# Design review: a minibinder against a Clostridia NTPase

The binder covers a mixed surface on an NTPase from a Clostridia bacterium: a strand with exposed aromatic side chains, loops carrying histidine and basic residues, and a hydrophobic patch contributed by helices.

Target sequence: MKVLLTGEIQVGKTTIINRLLEELQLTPSGFRTLRQIIAGKQVGFVMKDLTGIVPADCHPLYIAKGGAQGYWEPVIDTFEDWGVKILQESLASPKDLILMDELGHFESTAFTFQQKVQECLSSPIPVLGVIKQRSTPFLDHIRSRDDVHIITITRNNRNEQYAKIKAYLQANYKRTDLRQ

Starting binder, 93 residues: NEYDDDDDVYKKFVKAVADELYEKYLKGKLSKELFKEFLEKFPSVAYYVRFFLERDKDFLEEFVKYLKTKDFDKTKKFILKYASKKYGMPYAQ

The two are predicted to dock like this:
């Protein structure tokens, strides 16, 4: 199972994912992307580790910071160092699924991280995530994979798509719930 | 949750990157207008163009040659092929 949600901003893709994880009691590995806000001002974006390998006292894992010219500057080293390690840990010590929320353009030259993403998609471990609609060579390659289901979420189809994804996951994870 | 304003921020990034790259690497070798027009058409490759220009003199020579043909699709394909061959990225066959 490899499912990536896409769609316009504000259609609730992350909300769908969070609801699925909670209702099905699934524990993810992988990562999330969060806004970093200091003193009420967004100063960048950070990667949130879901594997637990990042030390609690580690500096924020910026993947983009505010540039002097009013744009977000990607921090490629974060993807290439901790991003790779997080995905490697997700493969080596599997949880219920690998979460990739989200895949975007900041990692465009993080070539080792991109290879690790492709490795996760080729693994037997379920993947759930968000992929931005923007065209980049990396994102277009992922969308071209026959084994990845790209689901476009709209305001009109949100409930229908949620029900379909939930049913698909329930069928897969009910067989494994006997471990708990 | 959607957590960035991707369209506006992305345009600003491309605009800023084009000016800086031109002044550092392309002045005297290429029309500034031609270079900016290319990046505006294919903004996603701006990250690759910056990455390669900063690190690889061979890329610079070939990129100028391709872009002077004014074939933006061919120039984009060159950039992707360069990334694949030099850095092992499996973008396409």
């Amino acid at each position: 199972m490899k499912v990536l949600l896409t769609g316009e901003i504000q259609v609730g893709k992350t909300t769908i994912i969070n609801r699925l994880l909670e209702e099905l009691q699934l524990t993810p590995s992988g990562f999330r992307t969060l806004r970093q806000i200091i003193a009420g001002k967004q100063v960048g974006f950070v990667m949130k580790d879901l594997t637990g390998i990042v030390p609690a006292d580690c500096h924020p894992l910026y993947i983009a910071k505010g540039g002097a010219q009013g744009y977000w500057e990607p921090v490629i080293d974060t993807f290439e160092d901790w991003g790779v390690k997080i995905l490697q840990e997700s493969l080596a010590s599997p949880k219920d699924l690998i979460l990739m929320d989200e895949l975007g353009h900041f990692e465009s030259t993080a070539f080792t991280f991109q290879q690790k993403v492709q490795e996760c998609l080729s693994s037997p471990i379920p993947v759930l995530g968000v992929i931005k609609q923007r065209s980049t060579p990396f994102l277009d390659h992922i969308r071209s994979r026959d084994d990845v289901h790209i689901i476009t979420i709209t305001r009109n189809n949100r409930n229908e798509q949620y029900a379909k994804i939930k049913a698909y996951l329930q069928a897969n994870y009910k067989r494994t719930d006997l471990r708990q | 949750n959607e957590y960035d304003d991707d369209d506006d921020v992305y345009k600003k990034f491309v605009k800023a990157v084009a000016d800086e790259l031109y002044e550092k690497y392309l002045k005297g070798k290429l029309s500034k207008e031609l270079f900016k027009e290319f990046l505006e058409k294919f903004p996603s490759v701006a990250y690759y163009v910056r990455f390669f220009l900063e690190r690889d003199k061979d890329f610079l020579e070939e990129f100028v040659k391709y872009l002077k043909t004014k074939d933006f699709d061919k120039t984009k394909k060159f950039i992707l092929k360069y990334a694949s061959k030099k850095y092992g990225m499996p973008y396409a066959q």

Binder helix 1 lies against target Y71, H105 and R134, while helices 3 and 5 cover target F111 and P137. All structures and outcomes here are computational predictions, with no experiment behind them. Each mutant is compared with the reference, the best design so far. Swaps are always in the binder, and target residues are labelled as such.

## 1. Positions 3, 4 and 16

Swapping Y to W at position 3, D to E at 4 and A to Q at 16 leaves the ranking about level. W3 keeps target F45 but trades target T33 and E102 for R35, while E4 remains peripheral. In helix 1, Q16 keeps target Y71 and loses Q69. The reference stays.

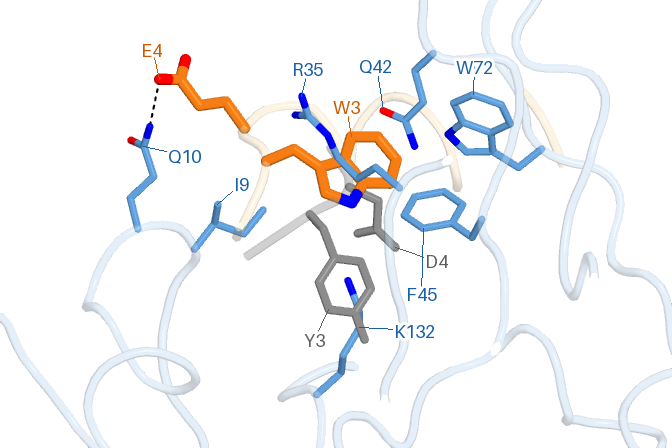
Y to W at position 3 and D to E at 4 near target I9, R35 and F45, with old side chains gray, new ones orange and target residues blue. In every panel, a dashed line is a polar contact in that particular model; the text goes by what most predictions agree on, which may be fewer bonds.

## 2. Positions 6, 50 and 80

With D to S at position 6, R to M at 50 and L to I at 80, the mutant ranks far worse. In the reference, D6 forms salt bridges with target K132 and R134, R50 pairs with target E73, and L80 rests on target P137. Removing complementary charges may be responsible, but the mutant cannot be placed reliably and no swap is isolated.

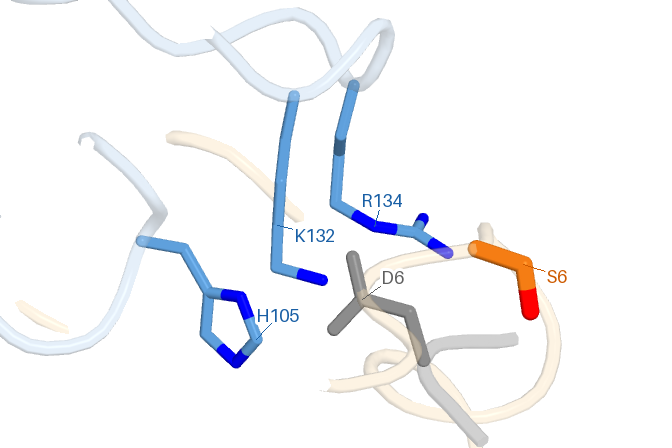
D to S at position 6, overlaid on the reference pose beside target H105, K132 and R134.

## 3. Position 45

V to M at position 45 brings a large predicted gain and becomes the reference. Valine in this helix 3 position has no stable target contact, whereas methionine reaches target P137. The longer, flexible side chain plausibly extends the hydrophobic interface. Elsewhere, F13 gains target P74 and P90 gains target Q114 and Q115, although D6 loses its hydrogen bond to target H105.

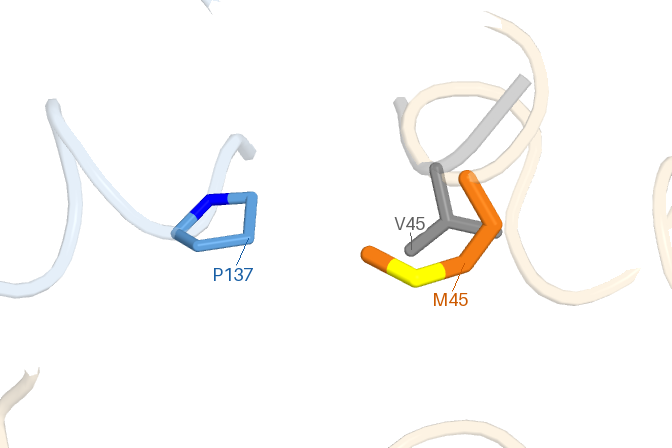
V to M at position 45 beside target P137.

## 4. Positions 5, 7 and 13

The mutant with D to R at position 5, D to I at 7 and F to H at 13 scores below the reference. Both aspartates give up salt bridges to target R134, and position 5 also loses its hydrogen bond to target H105. H13 leaves target P74 and hydrogen-bonds to target E73 and the W72 backbone. Those new bonds may not repay the loss of acids facing a basic loop.

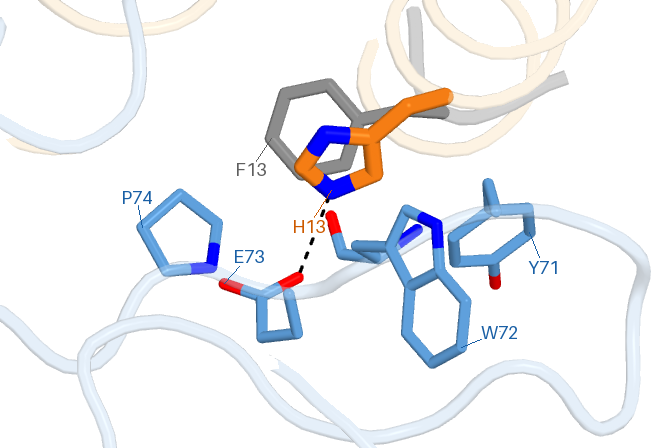
F to H at position 13 with target Y71, W72, E73 and P74.

## 5. Positions 12, 48 and 91

K to D at position 12, Y to K at 48 and Y to R at 91 together produce a large predicted loss. No dependable pose emerges. In the reference, K12 meets target G70 and Y71, and Y91 only grazes the target. Y48 covers target S108, T109, F111 and P137 and hydrogen-bonds to that serine's backbone. Putting a charge in this largely hydrophobic seat is a likely cause, though not an isolated one.

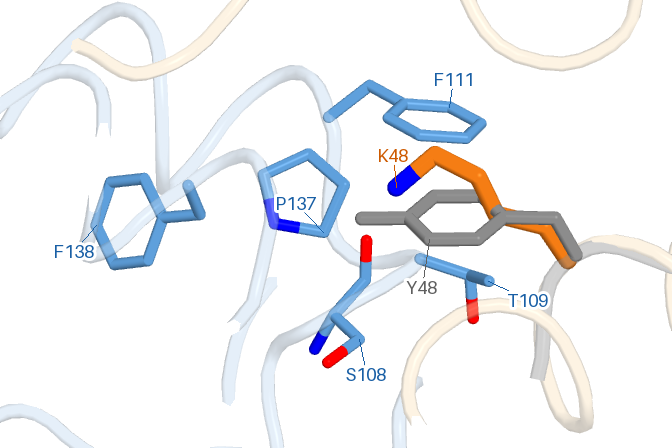
Y to K at position 48, overlaid on the reference pose with target S108, T109, F111 and P137.

## 6. Positions 9, 10 and 92

Changing V to L at position 9, Y to I at 10 and A to L at 92 is predicted to be harmful. Position 9 moves from target Y71 to W72 and H105, and K12 also loses target Y71. I10 still meets target H105 and R134, but without a flat ring to lay against them. Either change could outweigh the added reach of L92 to target D140 and S144.

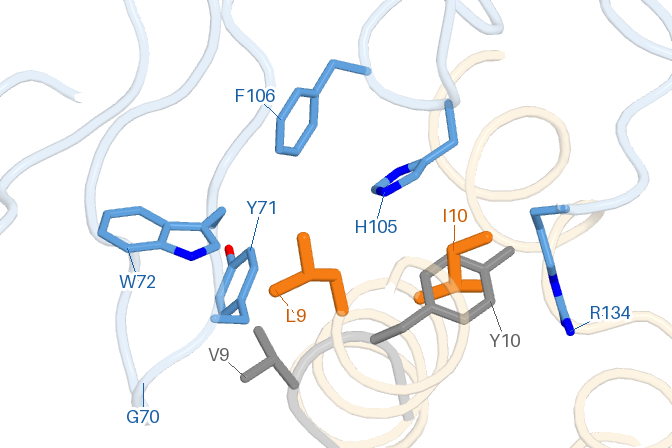
V to L at position 9 and Y to I at 10 near target Y71, W72, H105 and R134.

## 7. Positions 1, 2 and 92

N to K at position 1, E to K at 2 and A to E at 92 are predicted to be harmless together. The N-terminus loses hydrogen bonds to target Q10, T14 and R35, and position 92 leaves target H141. These terminal contacts seem dispensable, although new contacts from Y91 to target Q114 and F138 may compensate. The swaps are not kept.

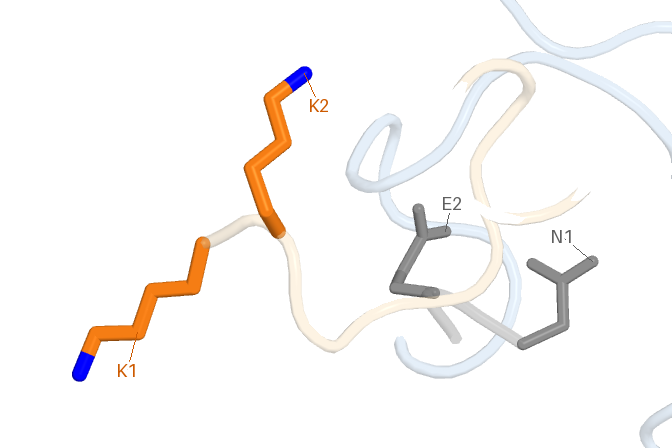
N to K at position 1 and E to K at 2, with the old binder overlaid on the new pose and no target residue close enough to draw.

## 8. Position 13

F to Y at position 13 scores about level with the reference, which stays. The ring remains on target Y71 and P74 and now also meets target E73. The shared aromatic ring probably does the useful work, with little added by the hydroxyl.

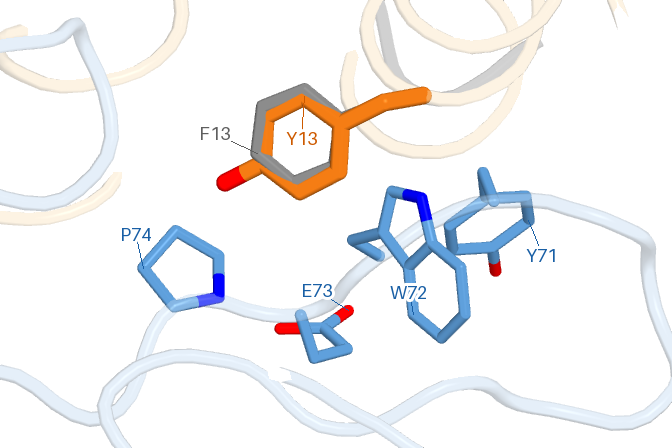
F to Y at position 13 against target Y71, E73 and P74.

## 9. Positions 9, 85 and 92

After V to S at position 9, K to E at 85 and A to S at 92, the ranking hardly moves. The serines only brush target Y71 and H141, where V9 and A92 sit more closely, suggesting those contacts count for little. Position 85 in helix 5 has no lasting target contact with either charge. Nothing carries forward.

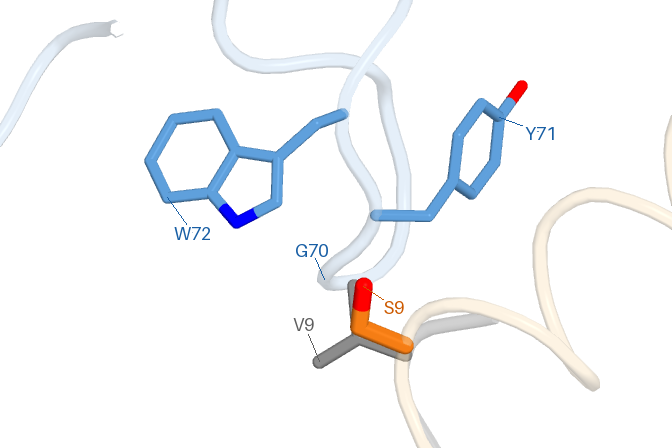
V to S at position 9 near target G70, Y71 and W72.

## 10. Positions 12, 83 and 90

Combining K to R at position 12, A to G at 83 and P to R at 90 ranks better, and all three swaps enter the reference. R12 keeps target Y71 and adds a hydrogen bond to the target G70 backbone, a role that suits arginine's several donors. G83 gives up target F111. Position 90 moves from target Q114, Q115 and Q118 to H141, while M89 gains target P137. The benefit could come from the new bond, the rearranged tail or both.

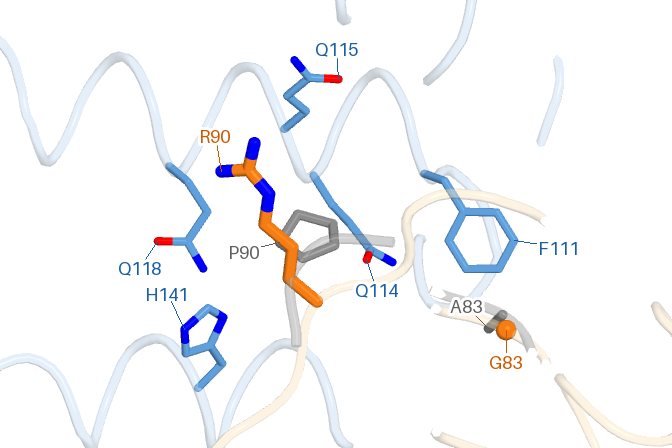
P to R at position 90 and A to G at 83 with target F111, Q114, Q115, Q118 and H141.

## 11. Positions 13, 16 and 92

F to R at position 13, A to I at 16 and A to N at 92 give what is expected to be a much weaker binder. R13 keeps target Y71 and P74 and adds a salt bridge to target E73. I16 gains target Q69, and N92 bonds to target H141. These added contacts do not explain the drop. Possible costs are the missing ring, R12 leaving target Y71 and M89 leaving target P137.

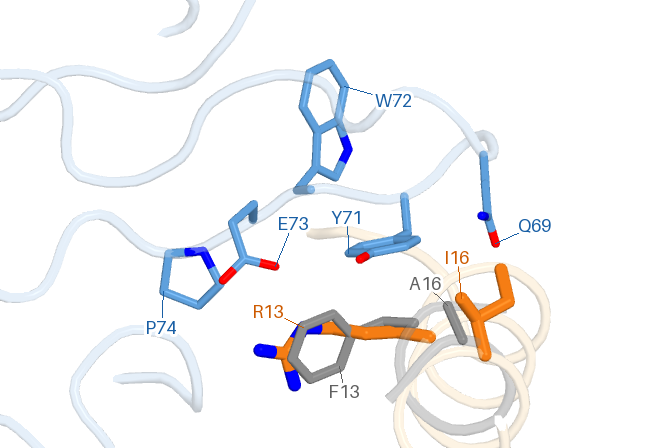
F to R at position 13 and A to I at 16 near target Q69, Y71, E73 and P74.

## 12. Position 10

On its own, Y to R at position 10 ranks worse. Tyrosine lies against target H105 and R134. Arginine loses the histidine and brings positive charge close to target R134, whose salt bridge with binder D7 disappears. Repulsion and the loss of aromatic packing probably both contribute, and the latter would also fit the earlier isoleucine mutant.

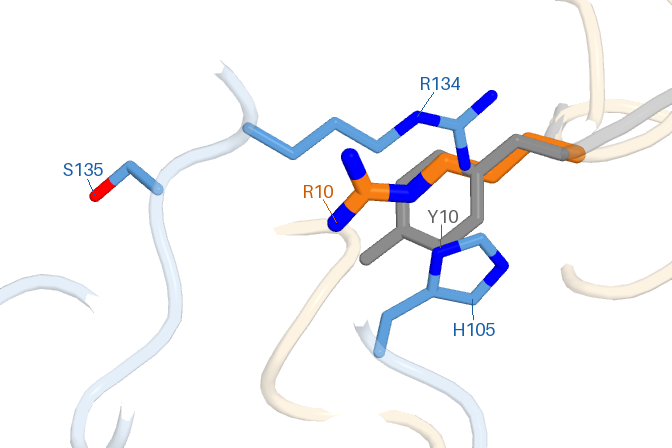
Y to R at position 10 beside target H105, R134 and S135.

## 13. Position 9

V to S at position 9, now alone, makes little predicted difference and is not kept. Packing against target Y71 loosens again, while Y3 gains a backbone hydrogen bond to target W72 and D5 meets target F45 and F106. A hydrophobic side chain appears optional here.

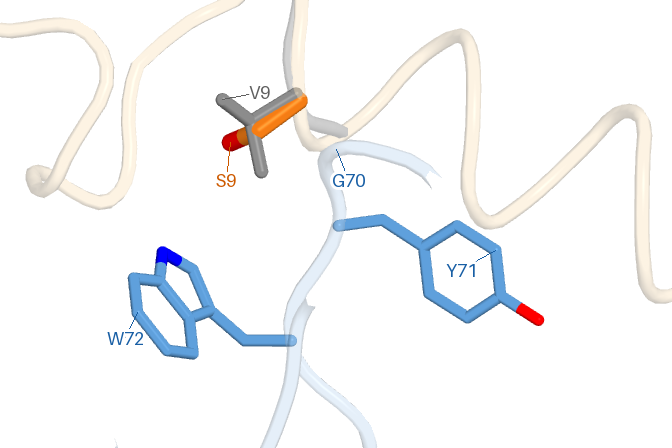
V to S at position 9 with target G70, Y71 and W72.

## 14. Positions 3, 4 and 9

The mutant carrying Y to T at position 3, D to L at 4 and V to T at 9 ranks alongside the reference without replacing it. Position 3 stays marginal, and T9 only skims target Y71. L4 preserves the hydrogen bond to target W72, which uses the binder's backbone and so presumably tolerates a very different side chain.

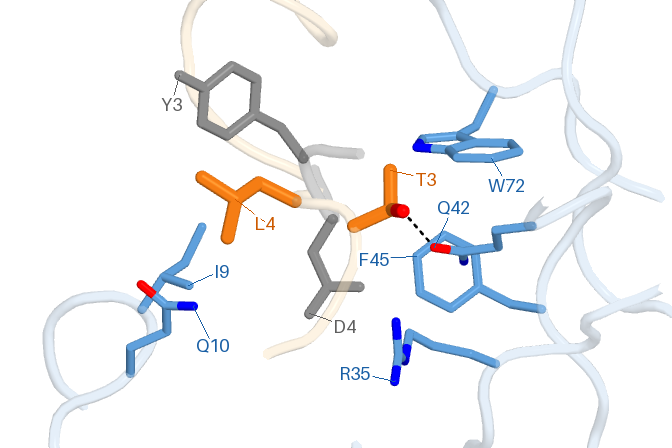
Y to T at position 3 and D to L at 4 near target R35, F45 and W72.

## 15. Positions 1, 5 and 87

With N to D at position 1, D to W at 5 and Y to I at 87, the design scores far below the reference. Position 1 stays unengaged, and I87 still meets target F111. W5 turns to target W72, abandoning aspartate's salt bridge to target K132 and hydrogen bonds to target H105 and R134. Losing that polar anchor is the likeliest cause, consistent with the earlier arginine here, though the smaller residue at 87 may contribute.

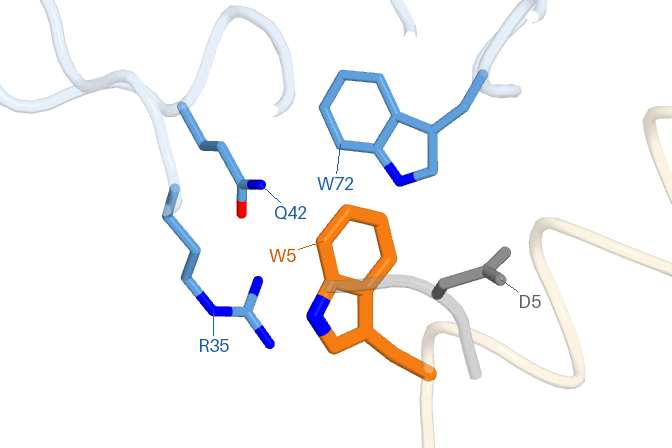
D to W at position 5 near target R35, Q42 and W72, with the old binder overlaid on the new pose.

## 16. Positions 13, 47 and 92

F to W at position 13, Y to F at 47 and A to E at 92 amount to a predicted loss. W13 keeps target Y71 and P74 and adds a hydrogen bond to target E73, while E92 stays peripheral. In helix 3, F47 loses target P74 and, lacking a hydroxyl, the hydrogen bond to target H105. That missing bond or tryptophan's bulk could be responsible.

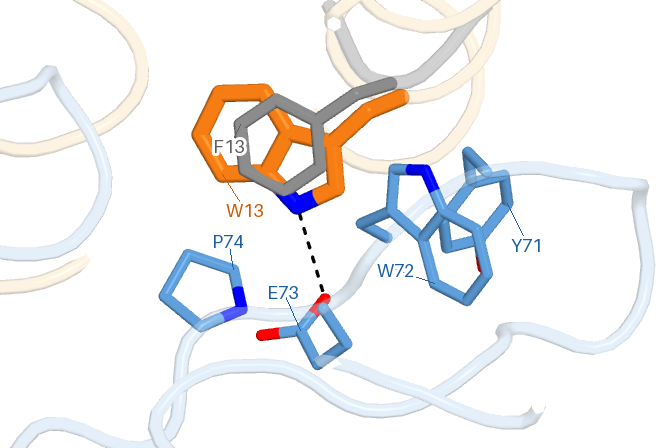
F to W at position 13 against target Y71, W72, E73 and P74.

## 17. Position 2

E to F at position 2 is predicted to be neutral and is not adopted. Phenylalanine rests on target R35, which glutamate only grazes. An extra contact on a probably mobile terminus seems to offer little.

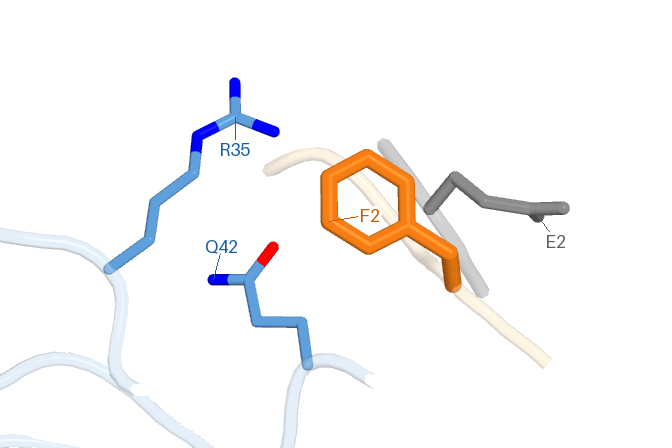
E to F at position 2 near target R35 and Q42.

## What the predictions favor

The best design is mutant 10, which ranks far better than the start and has a confidently predicted interface. It carries V to M at position 45, K to R at 12, A to G at 83 and P to R at 90.

Final sequence: NEYDDDDDVYKRFVKAVADELYEKYLKGKLSKELFKEFLEKFPSMAYYVRFFLERDKDFLEEFVKYLKTKDFDKTKKFILKYGSKKYGMRYAQ

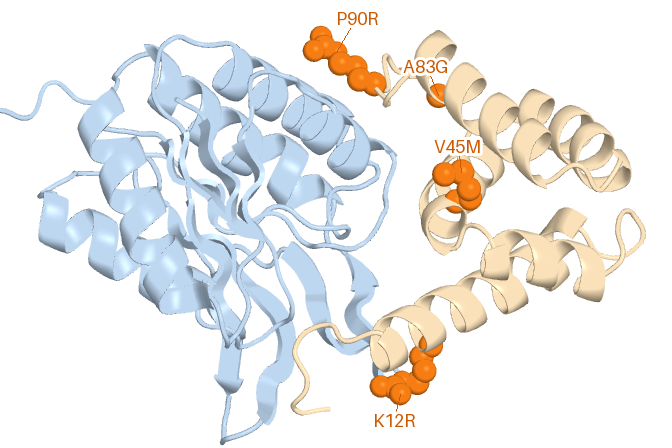
The final complex, with the target pale blue, the binder pale orange and side chains that differ from the start as orange spheres.

The predictions favor hydrophobic cover over target F111 and P137. M45 is the only gain traced to a single swap, and it joins Y48, F51, L80, Y87 and M89 on that patch. Along the target strand, F or Y at position 13 suits target Y71 and P74, while binder R50 complements target E73. Binder R12, G83 and R90 are supported only as a set.

Around target H105, K132 and R134, the favored binder has acids at positions 5 to 7, an aromatic ring at 10 and tyrosine at 47. Arginine at 10 is disfavored on its own. Combined swaps also argue against removing those acids, dropping the hydroxyl at 47, or placing positive charge at 13 or 48. Positions 1 to 4 tolerate varied side chains and position 9 accepts small polar ones, but extra contacts at the termini are no expected substitute for the central rings and charge pairs.